A tryptophan on a helix sits in the middle of this binding site, with nonpolar residues beside it and polar and charged ones around the rim. The target is a helix-turn-helix transcriptional regulator from Micromonospora, possibly just one domain of it, and the binder is an antibody Fv. Every structure and binding outcome here is a computed prediction, with no measurement behind it.

Target sequence: MTRSRAQDLNVCGVTAAIAVIDGKWKTALLWLLESGPRRPGELRRQLPGLTEKVLTQALREMEGDGLVHREAYEVLPLKTEYSLTTFGRELAEALAPLSDWGHRRLDKLAEARTAS

Starting antibody: VH: EVQLVESGGGLVQPGGSLRLSCAASGFDLYYYVMHWVRQAPGKGLEWVASINEDFGWISYADSVKGRFTISADTSKNTAYLQMNSLRAEDTAVYYCARSKPGFRHRKMSMDYWGQGTLVTVSS VL: DIQMTQSPSSLSASVGDRVTITCRASQSISSYLAWYQQKPGKAPKLLIYSASSLQSGVPSRFSGSRSGTDFTLTISSLQPEDFATYYCQQTLPTPLTFGQGTKVEIK

The two are predicted to dock like this:
Amino acid sequence: MTRSRAQDLNVCGVTAAIAVIDGKWKTALLWLLESGPRRPGELRRQLPGLTEKVLTQALREMEGDGLVHREAYEVLPLKTEYSLTTFGRELAEALAPLSDWGHRRLDKLAEARTAS
Amino acid sequence: EVQLVESGGGLVQPGGSLRLSCAASGFDLYYYVMHWVRQAPGKGLEWVASINEDFGWISYADSVKGRFTISADTSKNTAYLQMNSLRAEDTAVYYCARSKPGFRHRKMSMDYWGQGTLVTVSS
Amino acid sequence: DIQMTQSPSSLSASVGDRVTITCRASQSISSYLAWYQQKPGKAPKLLIYSASSLQSGVPSRFSGSRSGTDFTLTISSLQPEDFATYYCQQTLPTPLTFGQGTKVEIK
Repeated sequence: MTRSRAQDLNVCGVTAAIAVIDGKWKTALLWLLESGPRRPGELRRQLPGLTEKVLTQALREMEGDGLVHREAYEVLPLKTEYSLTTFGRELAEALAPLSDWGHRRLDKLAEARTAS
Repeated sequence: EVQLVESGGGLVQPGGSLRLSCAASGFDLYYYVMHWVRQAPGKGLEWVASINEDFGWISYADSVKGRFTISADTSKNTAYLQMNSLRAEDTAVYYCARSKPGFRHRKMSMDYWGQGTLVTVSS
Repeated sequence: DIQMTQSPSSLSASVGDRVTITCRASQSISSYLAWYQQKPGKAPKLLIYSASSLQSGVPSRFSGSRSGTDFTLTISSLQPEDFATYYCQQTLPTPLTFGQGTKVEIK
């Protein structure tokens, strides 16, 4: 059975996963949020190249993809935090062996250069 | 072989400045998290600052924010710690260390450390 | 900020003894915990990452475990070269924090 339509649906699971983490900001945000909830100001201080506009857009897209949850607390001053959803945490766990593979490749490249 | 070699420590008066260097070899520091961790004489370990060039990520301990600046020069495979407005309580051996910026529980564990460089701040 | 509380501050033991060092996190850190060994005048050395995973090149007499926010480093049969100070570290987001250390002395 052939896939019927692939243009906007990504027919390969790997391609679909890559699409939700496109660009370094979403991967970096997933990386930071894996270890706990963060306020937007905290994320910006830790990613100094990331503007407020770009951060806001990236977080909206990640929320729309079901990766992050936005919590607004009814306190003064108003407090907003982002955290990973269960689905977002599953994606981060799925990236772990790929990240390990990538670092093993980097180690192999370093060894080849020193070995002559 | 992965190596980290710190340099730039010394004796400095309060209010003074020093720049520490961490020369990395055996890996491309661009893809790793680099840390500075200090240890006052006879005391425990205290994290100071971290950087990852790939993600554009930087973080500082509250005790050094506004006074210290971490940076890296990937062309020289070297990380730096610029320390300004030094105080007596900044006296410590300063280590650099690295972490793989992976996902899951490995995260910020520091798998390689340098030998340390001593910074003494006294009047 | 997450505080890491180690106990004991120091201990003395004989070669061959089973040694246990405990580290408690002030809040849940999942398995985001590392153990380090530091000998006098030397840099720390990573022993355990992810609470229980043994770093490459570390003897199998070292092990780590987790129960909730309590973490344990165990040396199953203490050797003379295990005289050192041991630190835990939460590996979660910054600020990264270490326990205050446990000095192990061998009689």

Antibody residues are marked HC (heavy chain) or LC (light chain), and unmarked residues belong to the target. Numbering runs sequentially along each chain, without an antibody numbering scheme.

The central tryptophan is W31. At the start, HC V33, HC F55, HC W57 and much of CDR-H3 gather around it. CDR-H1 lies against H103, L106 and D107, while the light chain reaches E34, S35 and Q46. Each variant is made from the current lead and compared with it.

The first variant, HC F27Y with LC P93Q, is a better predicted binder and becomes the current lead. Both positions stay peripheral, the first grazing A110 and the second S35 and R38. However, S35 gains hydrogen bonds from HC K107 and the LC L92 backbone, perhaps because replacing proline lets CDR-L3 settle differently.

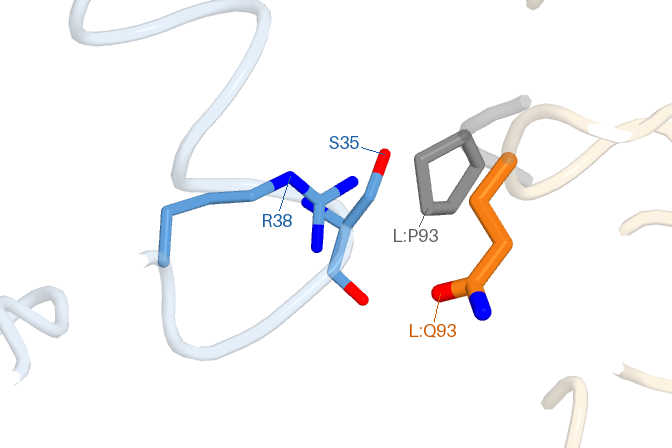
LC P93Q beside S35 and R38, with the old side chain gray, the new one orange and target residues blue. The close-ups each come from a single predicted structure, whose polar contacts are dashed; the text goes by what most predictions agree on, which may be fewer bonds.

HC Y31W with HC M108Q comes out far behind in the prediction. HC Y31 normally rests on L106 and hydrogen-bonds through its backbone to H103, while HC M108 lies against W31. The variant cannot be placed reliably, so added bulk at the first site and polarity at the second are only suspects.

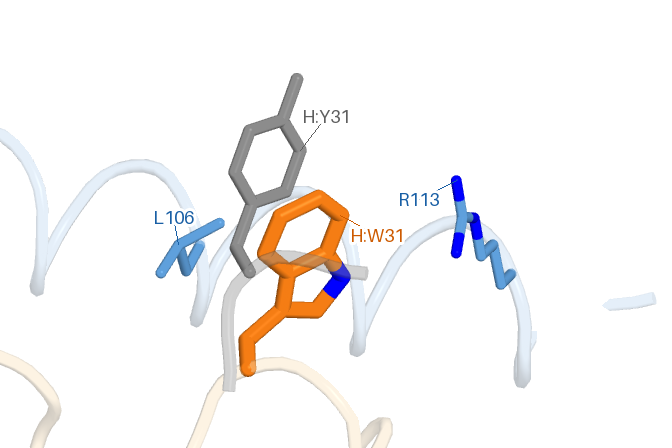
HC Y31W with target L106 and R113.

The calculation strongly disfavors HC Y32R with LC L92I. The tyrosine covers H103 and hydrogen-bonds to D107, and the leucine contacts S35. Arginine might seem suited to a nearby aspartate, but no dependable binding geometry emerges to explain the result.

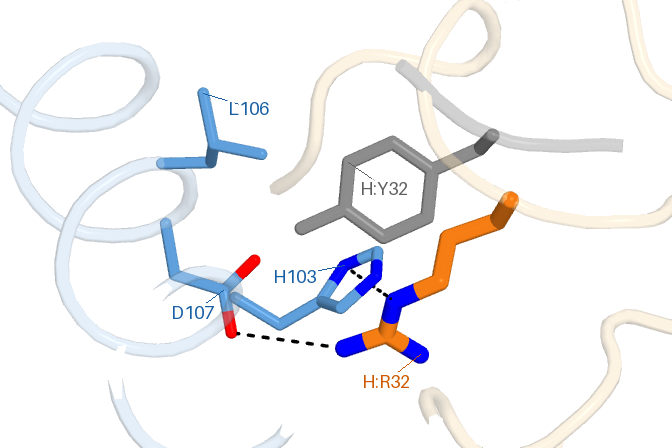
HC Y32R with target H103, L106 and D107.

HC F55N with LC Y32L is a poorer predicted binder. In CDR-H2, phenylalanine spans T27, A28 and W31, whereas asparagine keeps only A28. The LC leucine has no hydroxyl to bond with E34, and HC P101 also slips off W31. Both lost packing and lost hydrogen bonding probably contribute.

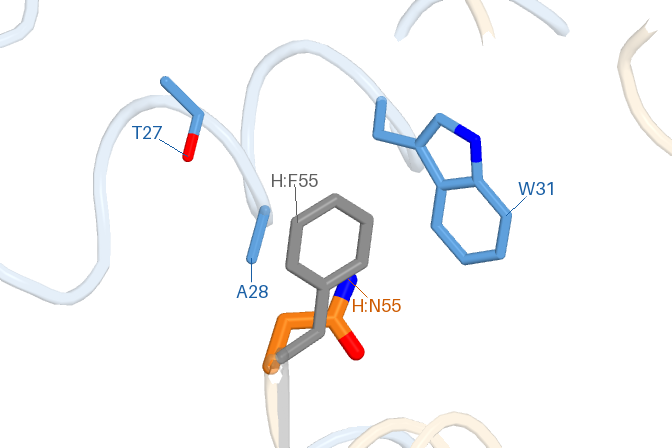
HC F55N with target T27, A28 and W31.

HC W57F with HC K100R is predicted to stabilize the complex, and both substitutions are kept. The smaller ring still meets W31, L32 and Q46, giving up L47 and a hydrogen bond to Q46, which now bonds with LC T94. In CDR-H3, arginine stays against H103 but shifts the salt bridge from D107 to D100. Either change could supply the gain.

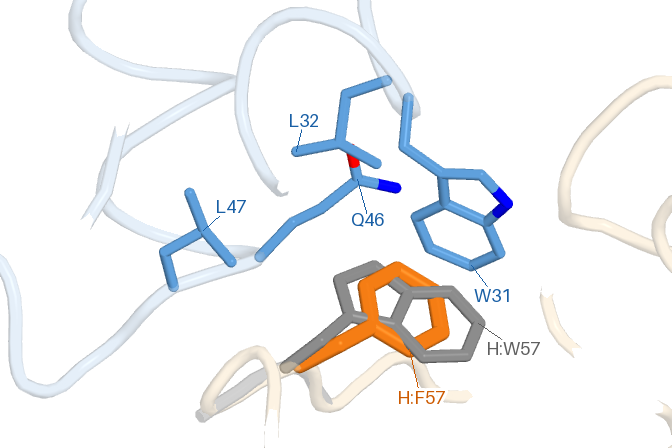
HC W57F with target W31, L32, Q46 and L47.

HC Y32N with LC T94A falls behind in the prediction. Asparagine hardly reaches H103 and loses the bond to D107, and the neighboring HC Y31 backbone lets go of H103. Alanine cannot hydrogen-bond to Q46 as threonine does. Shortening these side chains seems to loosen opposite edges of the interface.

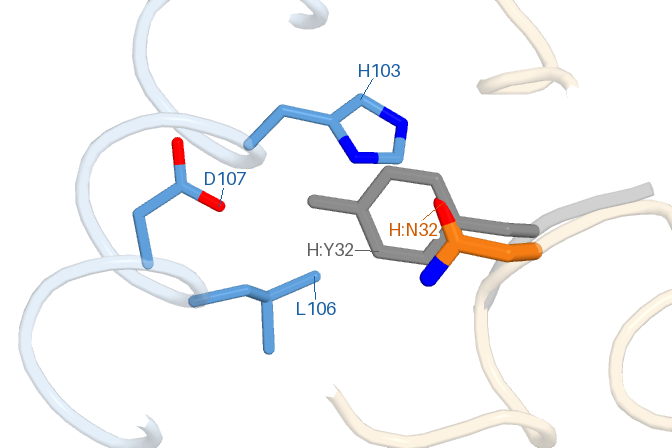
HC Y32N with target H103, L106 and D107.

The calculation favors HC N52L with HC M108F, which becomes the current lead. Leucine reaches W31 where asparagine has no lasting contact, and phenylalanine takes over methionine's place against the same ring. Fuller nonpolar enclosure of W31 plausibly outweighs the loss of the salt bridge between HC K107 and E34.

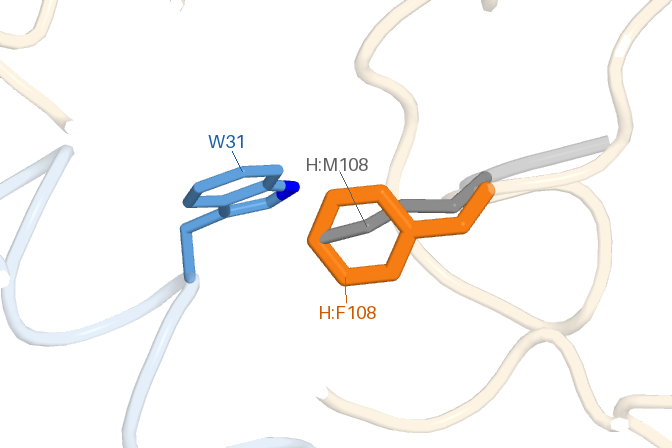
HC M108F with target W31.

HC F55I with HC G102W is a much poorer predicted binder. Isoleucine retains A28 and W31 and trades T27 for L47. Glycine's backbone hydrogen bond to W31 disappears, though HC P101 makes one instead, and the new tryptophan only skims W31 and D100. This part of CDR-H3 may have little room for a side chain.

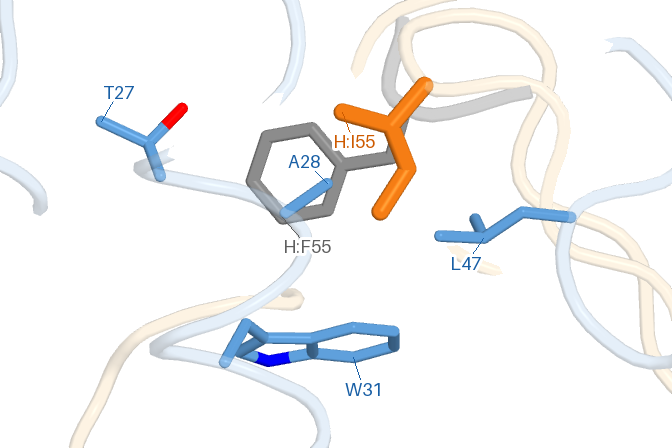
HC F55I with target T27, A28, W31 and L47.

HC R100K with HC K107R is predicted to destabilize the complex. Lysine returns to D107, leaving D100 and H103. Arginine keeps the bond to the W31 backbone and pairs with E34, but loses the packing on W31 and the bond to S35. LC L92 releases S35 too. Preserving charge evidently need not preserve fit.

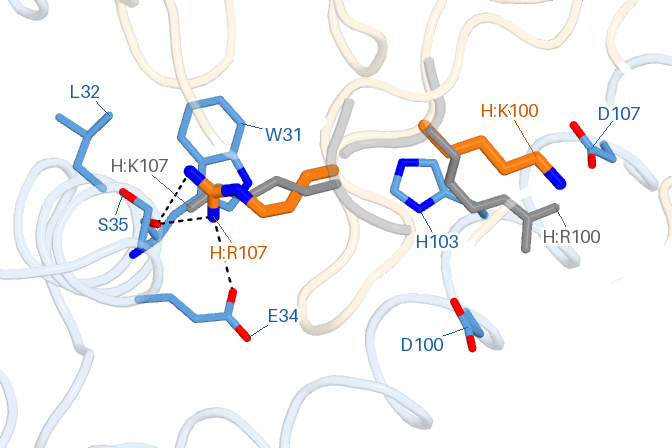
HC K107R and HC R100K with target W31, E34, S35, D100, H103 and D107.

The prediction puts HC Y31L with HC R104S far behind. Leucine still touches L106, but the backbone bond to H103 goes. HC R104 lies along E93 and A96, forms a salt bridge with E93 and bonds through its backbone to E34. Serine sustains none of this, probably being too short, and HC G102 also loses its bond to W31.

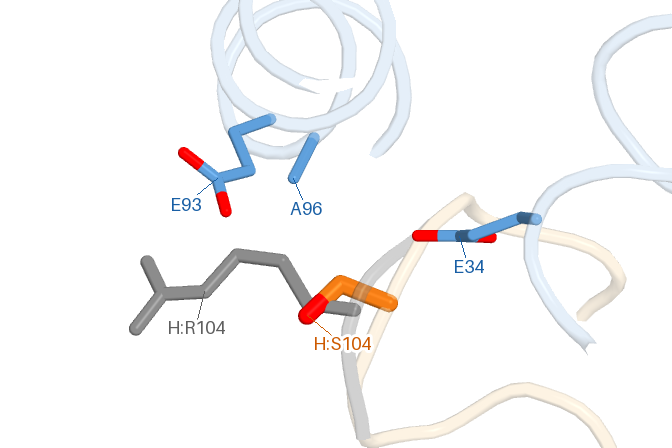
HC R104S with target E34, E93 and A96.

HC S59Y with HC G102D is disfavored by the calculation. Tyrosine adds packing against Q46, but aspartate forfeits glycine's bond to W31, and both HC F103 and HC R104 pull away from E34. As with tryptophan, a side chain at HC 102 seems to disturb the loop, here perhaps aggravated by negative charge near E34.

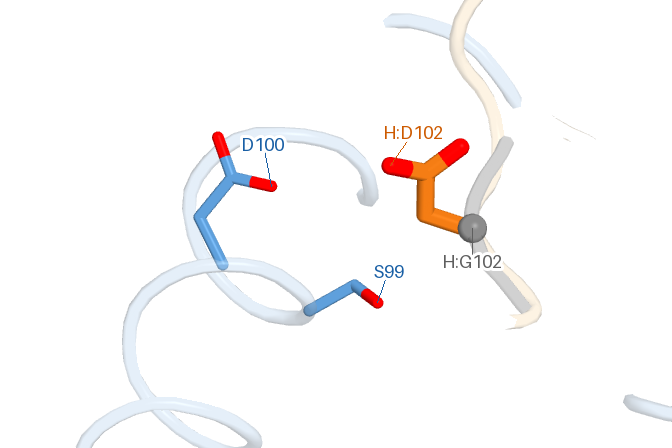
HC G102D with target S99 and D100.

HC F57M with HC I58K is predicted to destabilize the complex greatly. Methionine holds W31 but not L32 or Q46. Lysine loses isoleucine's contact with P48 and its backbone-to-backbone hydrogen bond with Q46. New bonds to K24 and R113, alongside lost contacts at W31, suggest that the antibody has shifted.

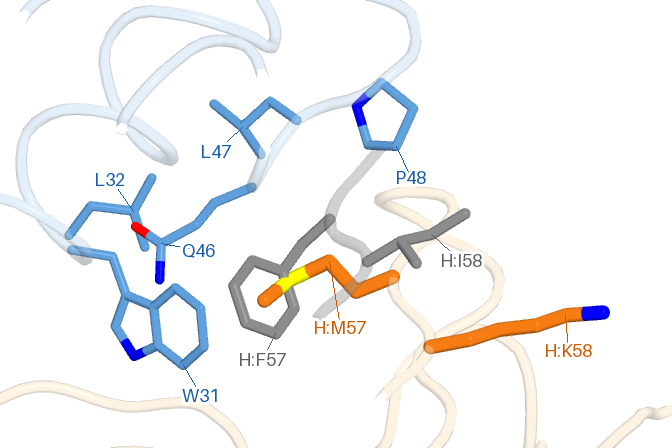
HC F57M and HC I58K with target W31, L32, Q46, L47 and P48.

HC R104M with LC Y32R comes out about level in the prediction, so the current lead stays. Methionine keeps the backbone bond to E34 and lies along A92, E93 and A96, suggesting that length matters more here than charge. The LC arginine gains a salt bridge with E34 but approaches the like charge of R89, and hydrogen bonds to S35 are lost. Gains and losses may cancel.

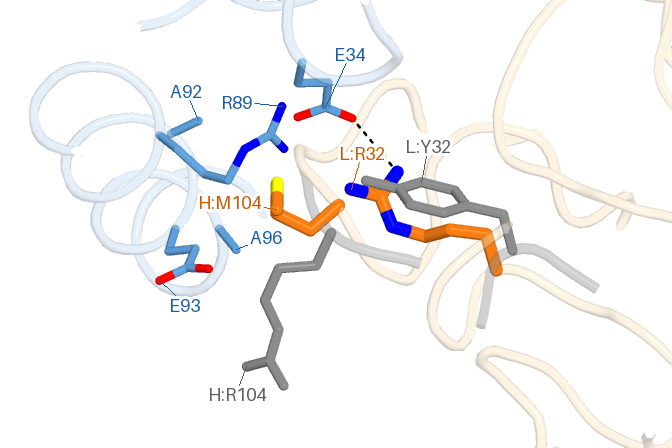
HC R104M and LC Y32R with target E34, R89, A92, E93 and A96.

HC F57E with LC Y32T is strongly disfavored by the calculation. No trustworthy complex is obtained, so any explanation is tentative. Glutamate would put charge where a ring meets W31 and L32, and threonine is probably too short to reach E34.

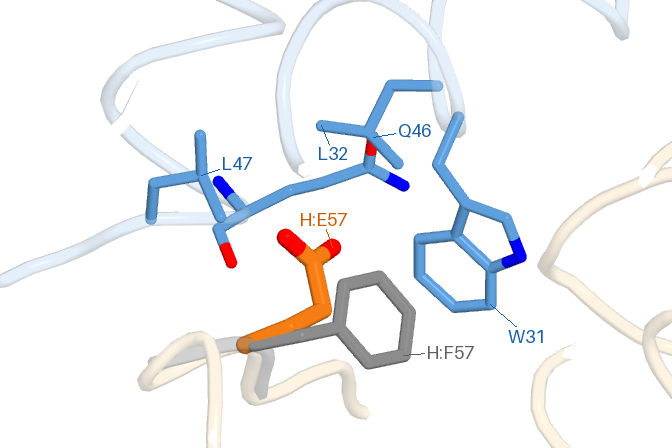
HC F57E laid onto the earlier design's pose, with target W31, L32, Q46 and L47.

HC F57A with HC R100Y gives a far poorer predicted binder. Alanine leaves the patch around W31, L32 and Q46 largely uncovered. Tyrosine replaces the D100 salt bridge with hydrogen bonds to S99 and D100 and still contacts H103, while bonds to S35 vanish. The missing ring at HC 57 is a likely cause, though it is not tested alone.

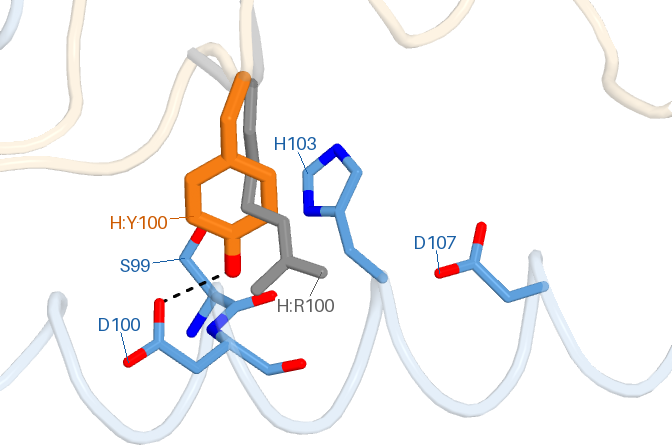
HC R100Y with target S99, D100, H103 and D107.

HC I58S with HC K107Y comes out behind in the prediction. Serine preserves the backbone bond with Q46 but leaves P48. Tyrosine touches W31 and bonds to E34, yet lacks lysine's bonds to S35 and the W31 backbone. HC V33 and HC P101 leave W31 and HC R100 loses its salt bridge, suggesting wider loosening.

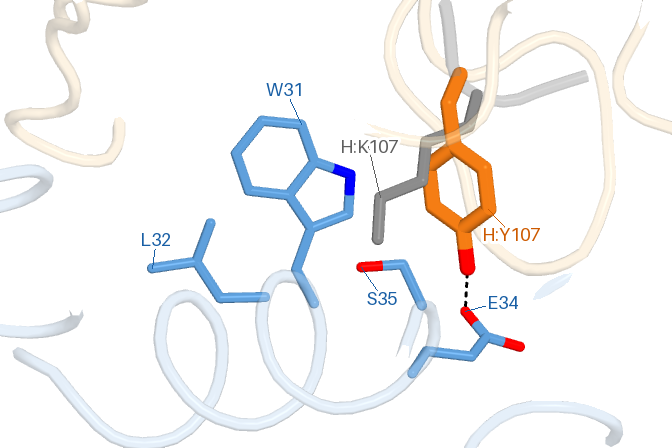
HC K107Y with target W31, L32, E34 and S35.

HC F55V with HC I58W is predicted to destabilize the complex severely. Tryptophan preserves isoleucine's contacts with Q46 and P48, whereas valine, like asparagine earlier, touches only A28. Lost coverage of T27 and W31 is therefore the more visible explanation.

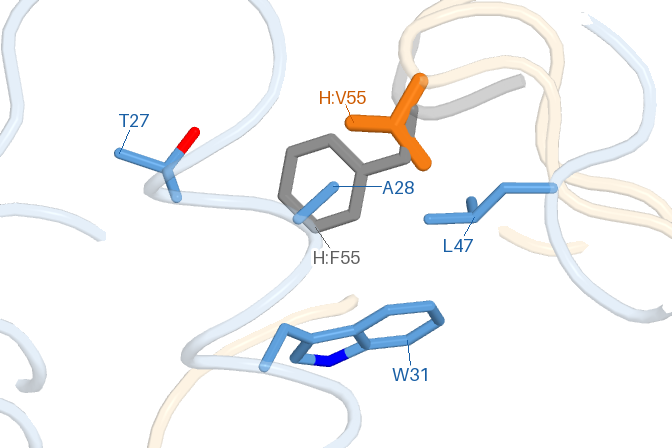
HC F55V with target T27, A28, W31 and L47.

The best design overall carries HC F27Y, HC N52L, HC W57F, HC K100R, HC M108F and LC P93Q. It is a far better predicted binder than the start, with a confidently modelled interface in which LC Q93 hydrogen-bonds to R38.

Final antibody: VH: EVQLVESGGGLVQPGGSLRLSCAASGYDLYYYVMHWVRQAPGKGLEWVASILEDFGFISYADSVKGRFTISADTSKNTAYLQMNSLRAEDTAVYYCARSRPGFRHRKFSMDYWGQGTLVTVSS VL: DIQMTQSPSSLSASVGDRVTITCRASQSISSYLAWYQQKPGKAPKLLIYSASSLQSGVPSRFSGSRSGTDFTLTISSLQPEDFATYYCQQTLQTPLTFGQGTKVEIK

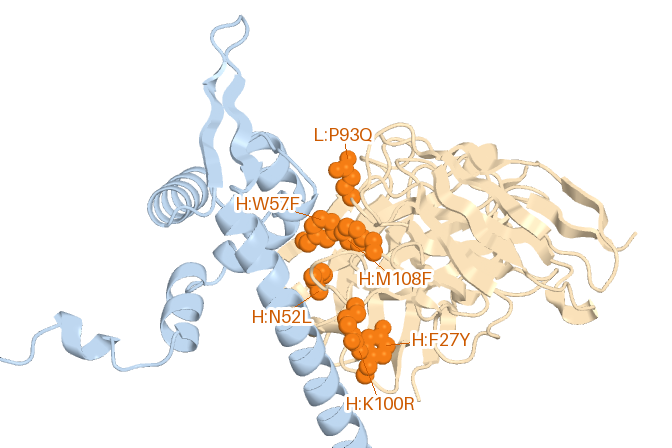
The final complex, with the target pale blue, the antibody pale orange and side chains that differ from the start as orange spheres.

For this target, the predictions favor a nonpolar enclosure around W31: leucine at HC 52 and phenylalanine at HC 55, 57 and 108, alongside HC V33, HC P101 and HC F103. They favor glycine at HC 102, a long side chain at HC 104 along E93 and A96, and a nonpolar residue at HC 58 against P48.

At the rim, they favor tyrosines at HC 31 and 32 beside H103, arginine at HC 100 toward D100, and lysine at HC 107 toward S35 and the W31 backbone. Polar groups at LC 32, 93 and 94 meet E34, R38 and Q46. Because substitutions come in pairs, these individual preferences remain inferences. The calculations argue against replacing the rings at HC 55 and 57 with smaller or polar groups, crowding HC 102, and shortening the side chains that bond to the rim.